The surface covered by this antibody Fv on the UPF0235 protein E2598_12195, from Sphingomonadales, took in a strand with accessible backbone groups, hydrophobic side chains from neighbouring helices, and loops bearing charged residues.

Target sequence: MTPTFWRTDGEDALLAIRLTPRSAKEQISGLWQDEKGAVWLQVQVRAVPEKGRANDALLRLLAKALHIPAKTMKLDSGDTSRLKRVRLIGKAQEVADLTKEWMKDDNGQAD

Starting Fv: VH: QVQLQESGPGLVKPSQTLSLTCSFSGFSLSNLLTGIGWIRQPSGKGLEWLAYINSDGDPDYNPSLKSRLTISKDTSKNQVSLKITSVTAADTAVYFCARSYLGALNYWGQGTLVTVSS VL: DIQMTQSTSSLSASVGDRVTITCRASQRIDNNLAWYQQKPGKAVKLLIYYTSLLRSGVPSRFSGSGSGTDYTLTISSLQQEDFATYFCQQLYSIPRTFGQGTKLEIK

This is the structural model for those sequences.
Amino acid sequence: MTPTFWRTDGEDALLAIRLTPRSAKEQISGLWQDEKGAVWLQVQVRAVPEKGRANDALLRLLAKALHIPAKTMKLDSGDTSRLKRVRLIGKAQEVADLTKEWMKDDNGQAD
Amino acid sequence: QVQLQESGPGLVKPSQTLSLTCSFSGFSLSNLLTGIGWIRQPSGKGLEWLAYINSDGDPDYNPSLKSRLTISKDTSKNQVSLKITSVTAADTAVYFCARSYLGALNYWGQGTLVTVSS
Amino acid sequence: DIQMTQSTSSLSASVGDRVTITCRASQRIDNNLAWYQQKPGKAVKLLIYYTSLLRSGVPSRFSGSGSGTDYTLTISSLQQEDFATYFCQQLYSIPRTFGQGTKLEIK
Repeated sequence: MTPTFWRTDGEDALLAIRLTPRSAKEQISGLWQDEKGAVWLQVQVRAVPEKGRANDALLRLLAKALHIPAKTMKLDSGDTSRLKRVRLIGKAQEVADLTKEWMKDDNGQAD
Repeated sequence: QVQLQESGPGLVKPSQTLSLTCSFSGFSLSNLLTGIGWIRQPSGKGLEWLAYINSDGDPDYNPSLKSRLTISKDTSKNQVSLKITSVTAADTAVYFCARSYLGALNYWGQGTLVTVSS
Repeated sequence: DIQMTQSTSSLSASVGDRVTITCRASQRIDNNLAWYQQKPGKAVKLLIYYTSLLRSGVPSRFSGSGSGTDYTLTISSLQQEDFATYFCQQLYSIPRTFGQGTKLEIK
């Protein structure tokens, strides 16, 4: 299976995030593969990494980007780390559908 | 199915503004992970990345050309435009628009040739 | 700007050959690299994004690898339809620069 930045955990989606705080622009900028082969989504926020501000900015940006309510999102790990895992409660199917739409591959999904 | 098509003037005189339009179908600019990029290819040469815009409308530009570039979108028409001011012969190229996903250009238009000539 | 170098501008090969095309970045790009195929009269086609993620619908004979500054595209058994020009592109920073291209020709 081709590695990606998210996986299912029951009915939840678990997103692997590499967060860069103190950025000039808020964006989702690409992927990063760590030394163990795990794939992380690269996200930049303007907020400083203090008092949970960068974590809050991350969840707001993800909610905007995915059109999934921030209230369904929890930080599962990485509270003080740039490598974070964000859980989208009950949203596994919605994330699966979104990633198919994002790729828009020629194998008949464009219909 | 995803389609993109560039339209432009064909011929532009030096010092004028080059205006290009990308008309696209089969998707919309509705999320922050996808967008439209512009790329150009001078005859017999490589590809040069020019600009990018997504649903938030905050564009990215090639810094070497930033003072001359403007990218904008019209979501109601499924169009993205690119303007290049003060053109010279160095701006002669085939211009492509392409759909971007996480920076990768997963669908390209066929390209439109623009010649800058007096 | 990050410079992307494809040191071979033209490569001759025969159907059935294993072909490797290389791409070098002027600095580390954290595997943020895509490969494209360009044929005359056809739209440019994305083959591989993020070094090794094969786009759906691309034949499995295509693969990508690399890390740091050095990246490769491999075609395990060349087919007639694979004769084209191949470009790499870094996705790490703006401008998202391309390599110069490698033209794969019939031997």

All structures and outcomes described here were computed, and none was measured in an experiment. Binder residues carry the prefix H: or L: for the heavy or light chain and are numbered sequentially along each chain; residues without a prefix belong to the target. Each variant was compared with the parent sequence, the best design up to that point.

## Variant 1: H:N31A

H:N31A was predicted to be a strongly affinity-reducing edit. In CDR-H1, H:Asn31 had only grazed Ala65 and Trp102, yet the alanine variant could not be placed reliably on the target. Such light contacts did not explain the loss; the asparagine may have helped to shape its loop.

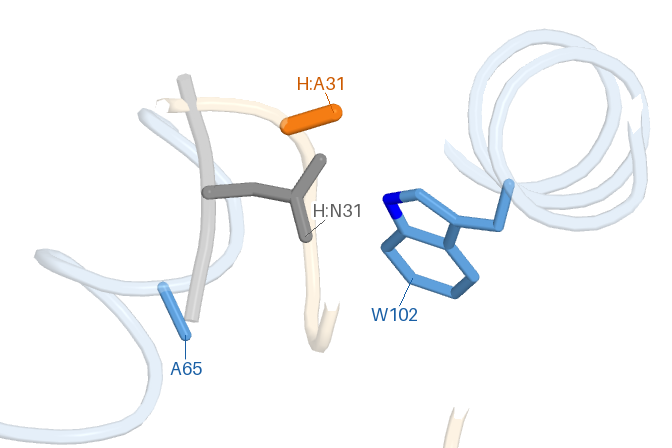
H:N31A laid onto the parent's pose, with the old side chain gray, the new one orange, and target residues Ala65 and Trp102 blue. Only one of the repeated predictions is pictured each time, with dashes for its possible hydrogen bonds; the text follows the consensus of the predictions, so the two can differ.

## Variant 2: H:L32W/L:L53N

With H:L32W/L:L53N, engagement of the target was expected to be severely impaired. H:Leu32 in CDR-H1 had rested against Ala65, and L:Leu53 in CDR-L2 against Thr2 and Pro3. No dependable complex emerged, and the added bulk of tryptophan could not be separated from the added polarity of asparagine as the cause.

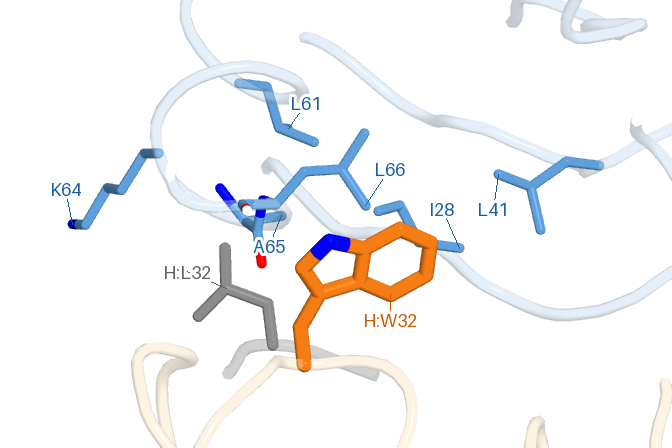
H:L32W among target residues Ile28, Leu41, Leu61, Lys64, Ala65 and Leu66.

## Variant 3: L:N31D/L:Y50H

The prediction for L:N31D/L:Y50H was much poorer binding. L:Asn31 in CDR-L1 had hydrogen-bonded to Gln33, while L:Tyr50 in CDR-L2 lay along Leu31, Trp32 and Gln33 and bonded to the backbone of the latter two. With a new negative charge and a smaller, more polar ring beside this strand, the binding mode became uncertain. Either edit could have been responsible.

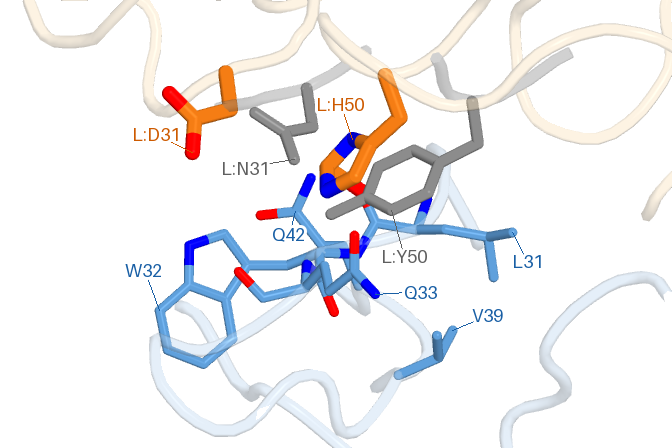
L:N31D/L:Y50H beside target residues Leu31, Trp32 and Gln33.

## Variant 4: H:L102M/L:Y49L

With H:L102M/L:Y49L in place, the Fv was predicted to bind worse. H:Leu102 in CDR-H3 had nestled against Gly30, Leu31 and Leu41, and the framework residue L:Tyr49 against Met103. Both replacements were hydrophobic, yet the variant had no well-defined pose, suggesting that shape mattered at one site or both.

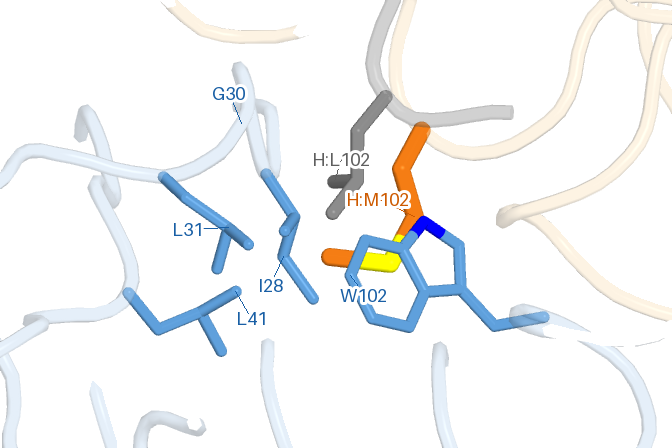
H:L102M with target residues Ile28, Gly30, Leu31, Leu41 and Trp102.

## Variant 5: H:D56Q

For H:D56Q, computed affinity fell relative to the parent sequence. H:Asp56 in CDR-H2 had been just within reach of Lys64, and the glutamine variant could not be positioned with confidence. Removing the carboxylate may have cost an electrostatic attraction, which can act without close contact.

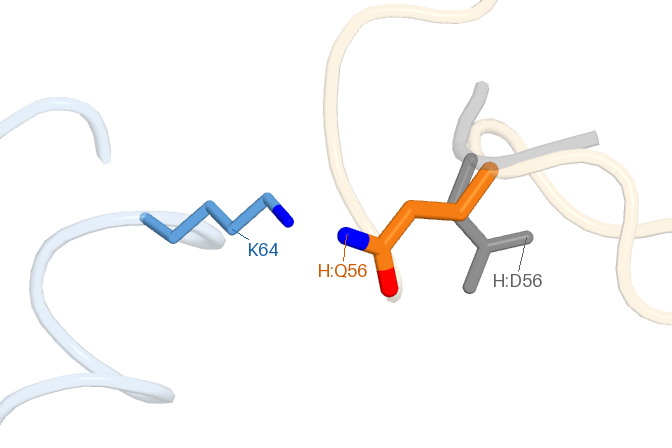
H:D56Q near target residue Lys64.

## Variant 6: H:L32F

In the modelled complex, H:L32F was a strongly affinity-reducing edit. Leucine had fitted against Ala65, whereas phenylalanine left the pose unresolved. Together with the earlier tryptophan variant, this suggested that an aromatic ring was hard to accommodate here with the rest of CDR-H1 unchanged.

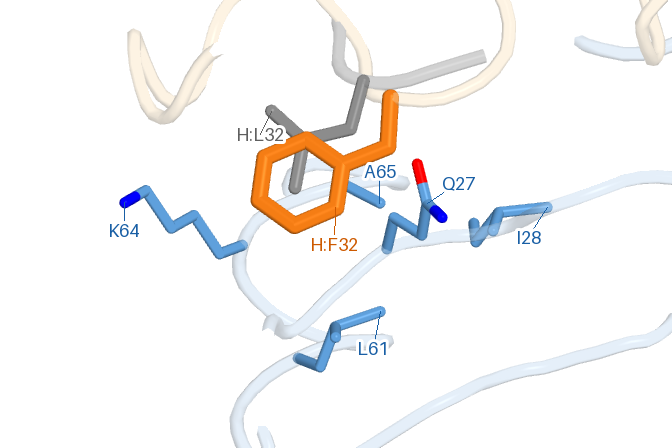
H:L32F among target residues Gln27, Ile28, Leu61, Lys64 and Ala65.

## Variant 7: H:D58T

On taking up H:D58T, the binder was expected to engage the target less well. H:Asp58 in CDR-H2 had lain against Lys25 and made a backbone hydrogen bond to it, while H:Asp60 supplied a salt bridge. The variant yielded no trustworthy pose, but neutral threonine plausibly weakened the acidic surroundings of that lysine.

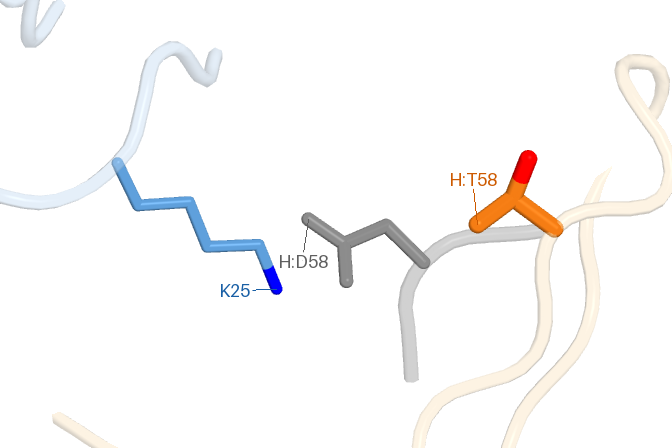
H:D58T next to target residue Lys25.

## Variant 8: H:L102I

The computed verdict on H:L102I was essentially unchanged binding. Isoleucine kept the contacts with Gly30 and Leu31 but lost that with Leu41, and H:Asp58 gained a salt bridge to Lys25. The site apparently tolerated different branching in an aliphatic side chain of the same size. The edit was not carried forward.

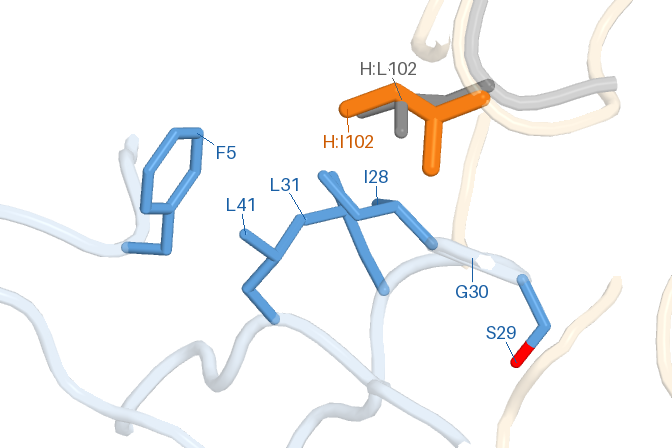
H:L102I with target residues including Gly30, Leu31 and Leu41.

## Variant 9: L:Y50I

With L:Y50I, the Fv was predicted to bind about as well as before. Isoleucine still covered Leu31, Trp32 and Gln33 but gave up the hydrogen bonds to the strand's backbone. Elsewhere, H:Asn106 and L:Tyr49 gained bonds to Asp106, and H:Tyr107 reached Gln109. The retained packing and new contacts may have offset the loss. The parent sequence stayed as it was.

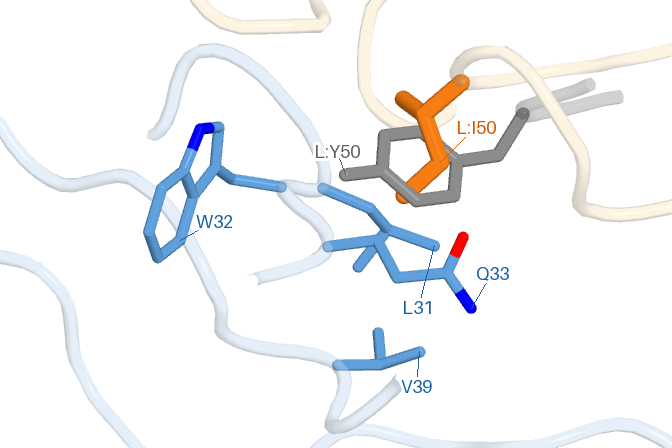
L:Y50I against target residues Leu31, Trp32, Gln33 and Val39.

## Variant 10: L:N32S

For L:N32S, predicted affinity rose. L:Asn32 in CDR-L1 had hydrogen-bonded to the backbone of Leu31, whereas serine only brushed that residue. H:Asp58 gained a salt bridge to Lys25, although the same bridge had accompanied H:L102I without net benefit. The smaller side chain may have let the Fv settle more comfortably against the strand. This variant became the parent sequence.

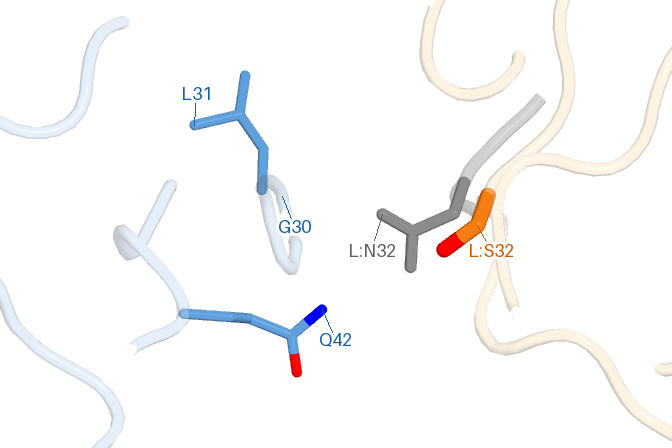
L:N32S near target residues Gly30, Leu31 and Gln42.

## Variant 11: H:T34A

H:T34A was computed to be an affinity-reducing edit. H:Thr34 in CDR-H1 had leaned on Trp102, while alanine kept no stable contact. The light chain gained contacts with Leu31 and Gln33, but H:Val2 and H:Arg99 lost their packing against Lys104, and H:Asn106 its bond to the Met103 backbone. Threonine therefore seemed to help seat the heavy chain along this segment.

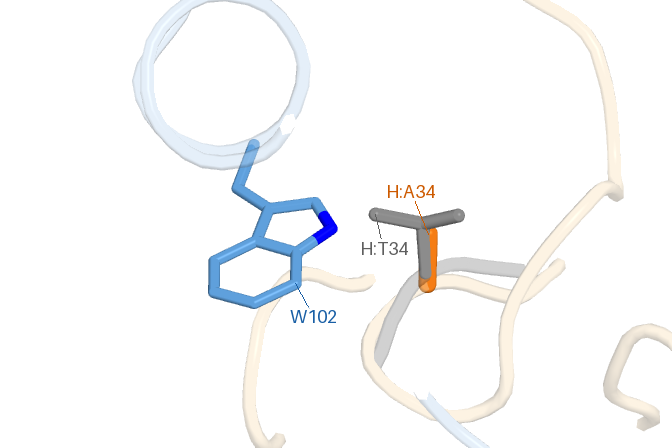
H:T34A beside target residue Trp102.

## Variant 12: H:L32F/H:L33G

With H:L32F/H:L33G, modelled engagement was impaired. H:Leu33 had packed against Ile28 and Trp102, and glycine held neither. The pose shifted, and H:Phe32 reached beyond Ala65 to Phe5, Ile28, Leu41, Leu66 and Trp102, perhaps using the vacated space. Despite this broad contact and new hydrogen bonds to Lys25 and Leu31, H:Thr34 parted from Trp102, and H:Val2 and H:Gly26 from Lys104.

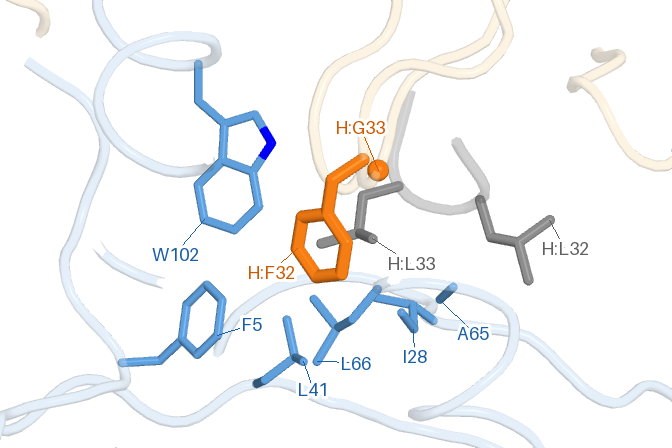
H:L32F/H:L33G, with the old binder laid onto the new pose, among target residues Phe5, Ile28, Leu41, Ala65, Leu66 and Trp102.

## Variant 13: L:S32N/L:S56I

The prediction for L:S32N/L:S56I was poorer binding. The restored asparagine only skimmed Leu31 and Trp32, without regaining its backbone bond. In CDR-L2, isoleucine kept the contact of L:Ser56 with Asp105 and added Asn107, putting a hydrophobic group in polar surroundings. Undoing L:N32S could have accounted for the decline, so the effect of L:S56I remained open.

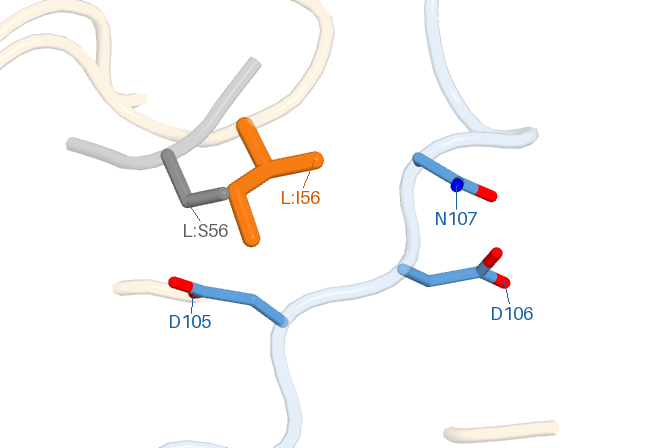
L:S56I beside target residues Asp105, Asp106 and Asn107.

## Variant 14: H:L33G/L:S52N

With H:L33G/L:S52N in place, the Fv was expected to bind far worse. In CDR-L2, asparagine turned a glancing contact with Gln33 into a hydrogen bond, but glycine again abandoned Ile28 and Trp102. H:Leu32 took up those residues in a shifted pose, and contacts at Lys104 and His67 were lost. The missing leucine seemed the likelier cause, although it was not tested alone.

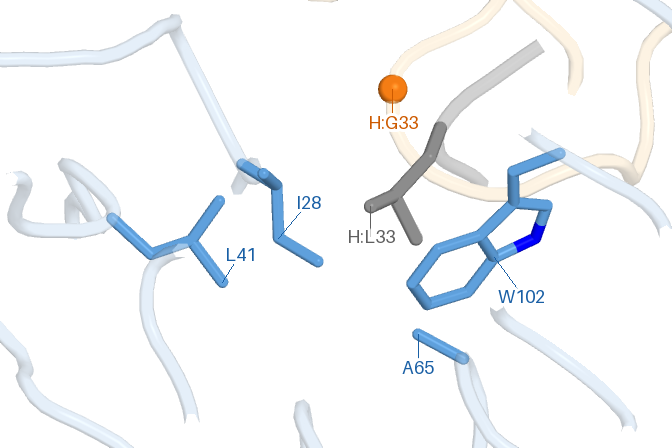
H:L33G with target residues Ile28, Leu41, Ala65 and Trp102.

## Variant 15: L:S32M

For L:S32M, computed affinity fell. Where serine had brushed Leu31, methionine extended loosely over Ser29, Gly30, Leu31 and Gln42. New contacts from H:Leu32 to Lys64 and from L:Tyr50 to the Leu31 backbone did not compensate. Since serine outperformed both asparagine and methionine, the position appeared to prefer a small residue.

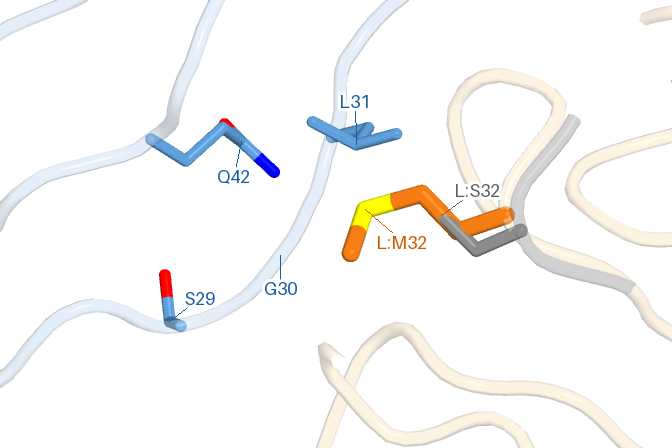
L:S32M near target residues Ser29, Gly30, Leu31 and Gln42.

## Variant 16: L:N31T

L:N31T was predicted to be an affinity-enhancing edit. In this parent sequence L:Asn31 no longer had a persistent contact, and threonine touched Gln33 only lightly. However, L:Tyr50 gained a backbone hydrogen bond to Gln33, and L:Ser52 also bonded to that residue, suggesting an indirect benefit through CDR-L2. The edit was carried forward with L:N32S.

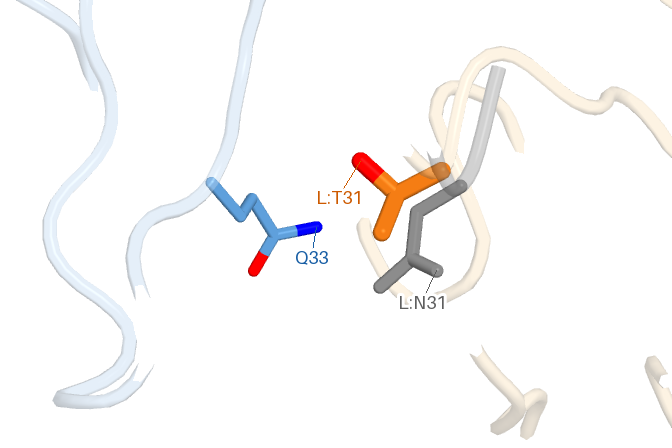
L:N31T next to target residue Gln33.

## Variant 17: L:Y49W/L:S52N

With L:Y49W/L:S52N, engagement was expected to be enhanced. L:Tyr49 had by then only marginal contact with Leu31 and Met103, whereas the larger indole packed against Leu31. L:Asn52 preserved the hydrogen bond to Gln33, and L:Tyr50 gained one to the Leu31 backbone. The pair plausibly fitted the strand more closely, but neither edit could be credited alone. Both entered the parent sequence.

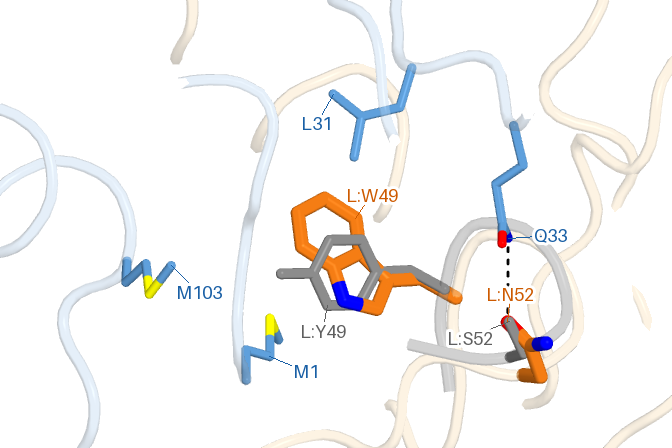
L:Y49W/L:S52N with target residues Met1, Leu31, Gln33 and Met103.

## Variant 18: H:Y101V

The computed verdict on H:Y101V was poorer binding. H:Tyr101 in CDR-H3 had spread over Trp102 and Met103, which valine scarcely reached. The short, branched side chain probably could not replace the broad face of the ring, and tyrosine was retained.

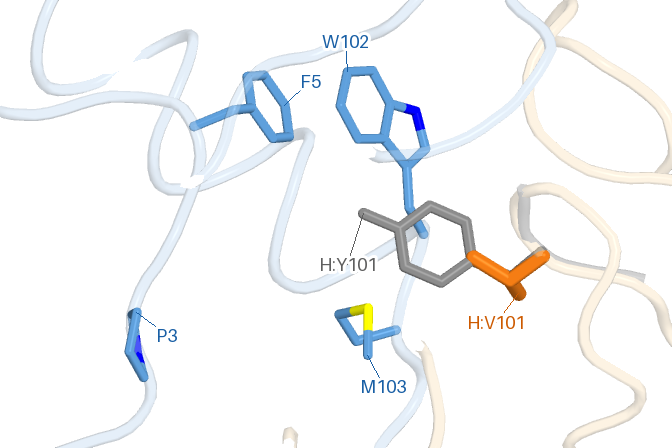
H:Y101V with target residues Pro3, Phe5, Trp102 and Met103.

## The final design and the target's preferences

The best design was variant 17, which combined L:N31T/L:N32S/L:Y49W/L:S52N with an unchanged heavy chain. It was predicted to bind far better than the starting Fv, through a confidently modelled interface.

Final Fv: VH: QVQLQESGPGLVKPSQTLSLTCSFSGFSLSNLLTGIGWIRQPSGKGLEWLAYINSDGDPDYNPSLKSRLTISKDTSKNQVSLKITSVTAADTAVYFCARSYLGALNYWGQGTLVTVSS VL: DIQMTQSTSSLSASVGDRVTITCRASQRIDTSLAWYQQKPGKAVKLLIWYTNLLRSGVPSRFSGSGSGTDYTLTISSLQQEDFATYFCQQLYSIPRTFGQGTKLEIK

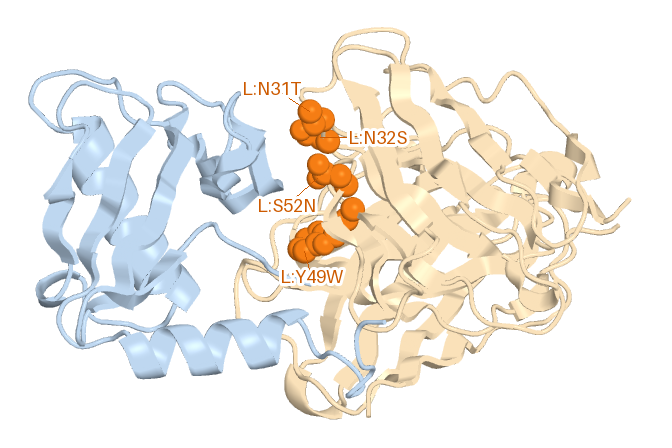
The whole final complex, with the target pale blue, the binder pale orange and side chains that differ from the start as orange spheres.

The predictions favored well-fitted nonpolar surfaces around Trp102: leucine at H:33, which also met Ile28, threonine at H:34 and an aromatic ring at H:101. Leucine suited H:32 against Ala65, and either leucine or isoleucine served at H:102 against Gly30 and Leu31. Aspartates were preferred at H:56 and H:58, which in the final model formed salt bridges with Lys64 and Lys25, respectively. H:Asp60 also paired with Lys25, while H:Arg99, H:Asn106 and H:Tyr107 bonded to the backbone from Glu101 to Lys104, though these positions were not varied.

Along the strand from Leu31 to Gln33, the predictions favored threonine at L:31, a small serine at L:32, and tryptophan at L:49 together with asparagine at L:52. They argued against aromatic bulk at H:32, alanine at H:31, neutral replacements for the tested CDR-H2 aspartates, longer side chains at L:32, and trimming the residues that covered Trp102, even when new contacts appeared elsewhere.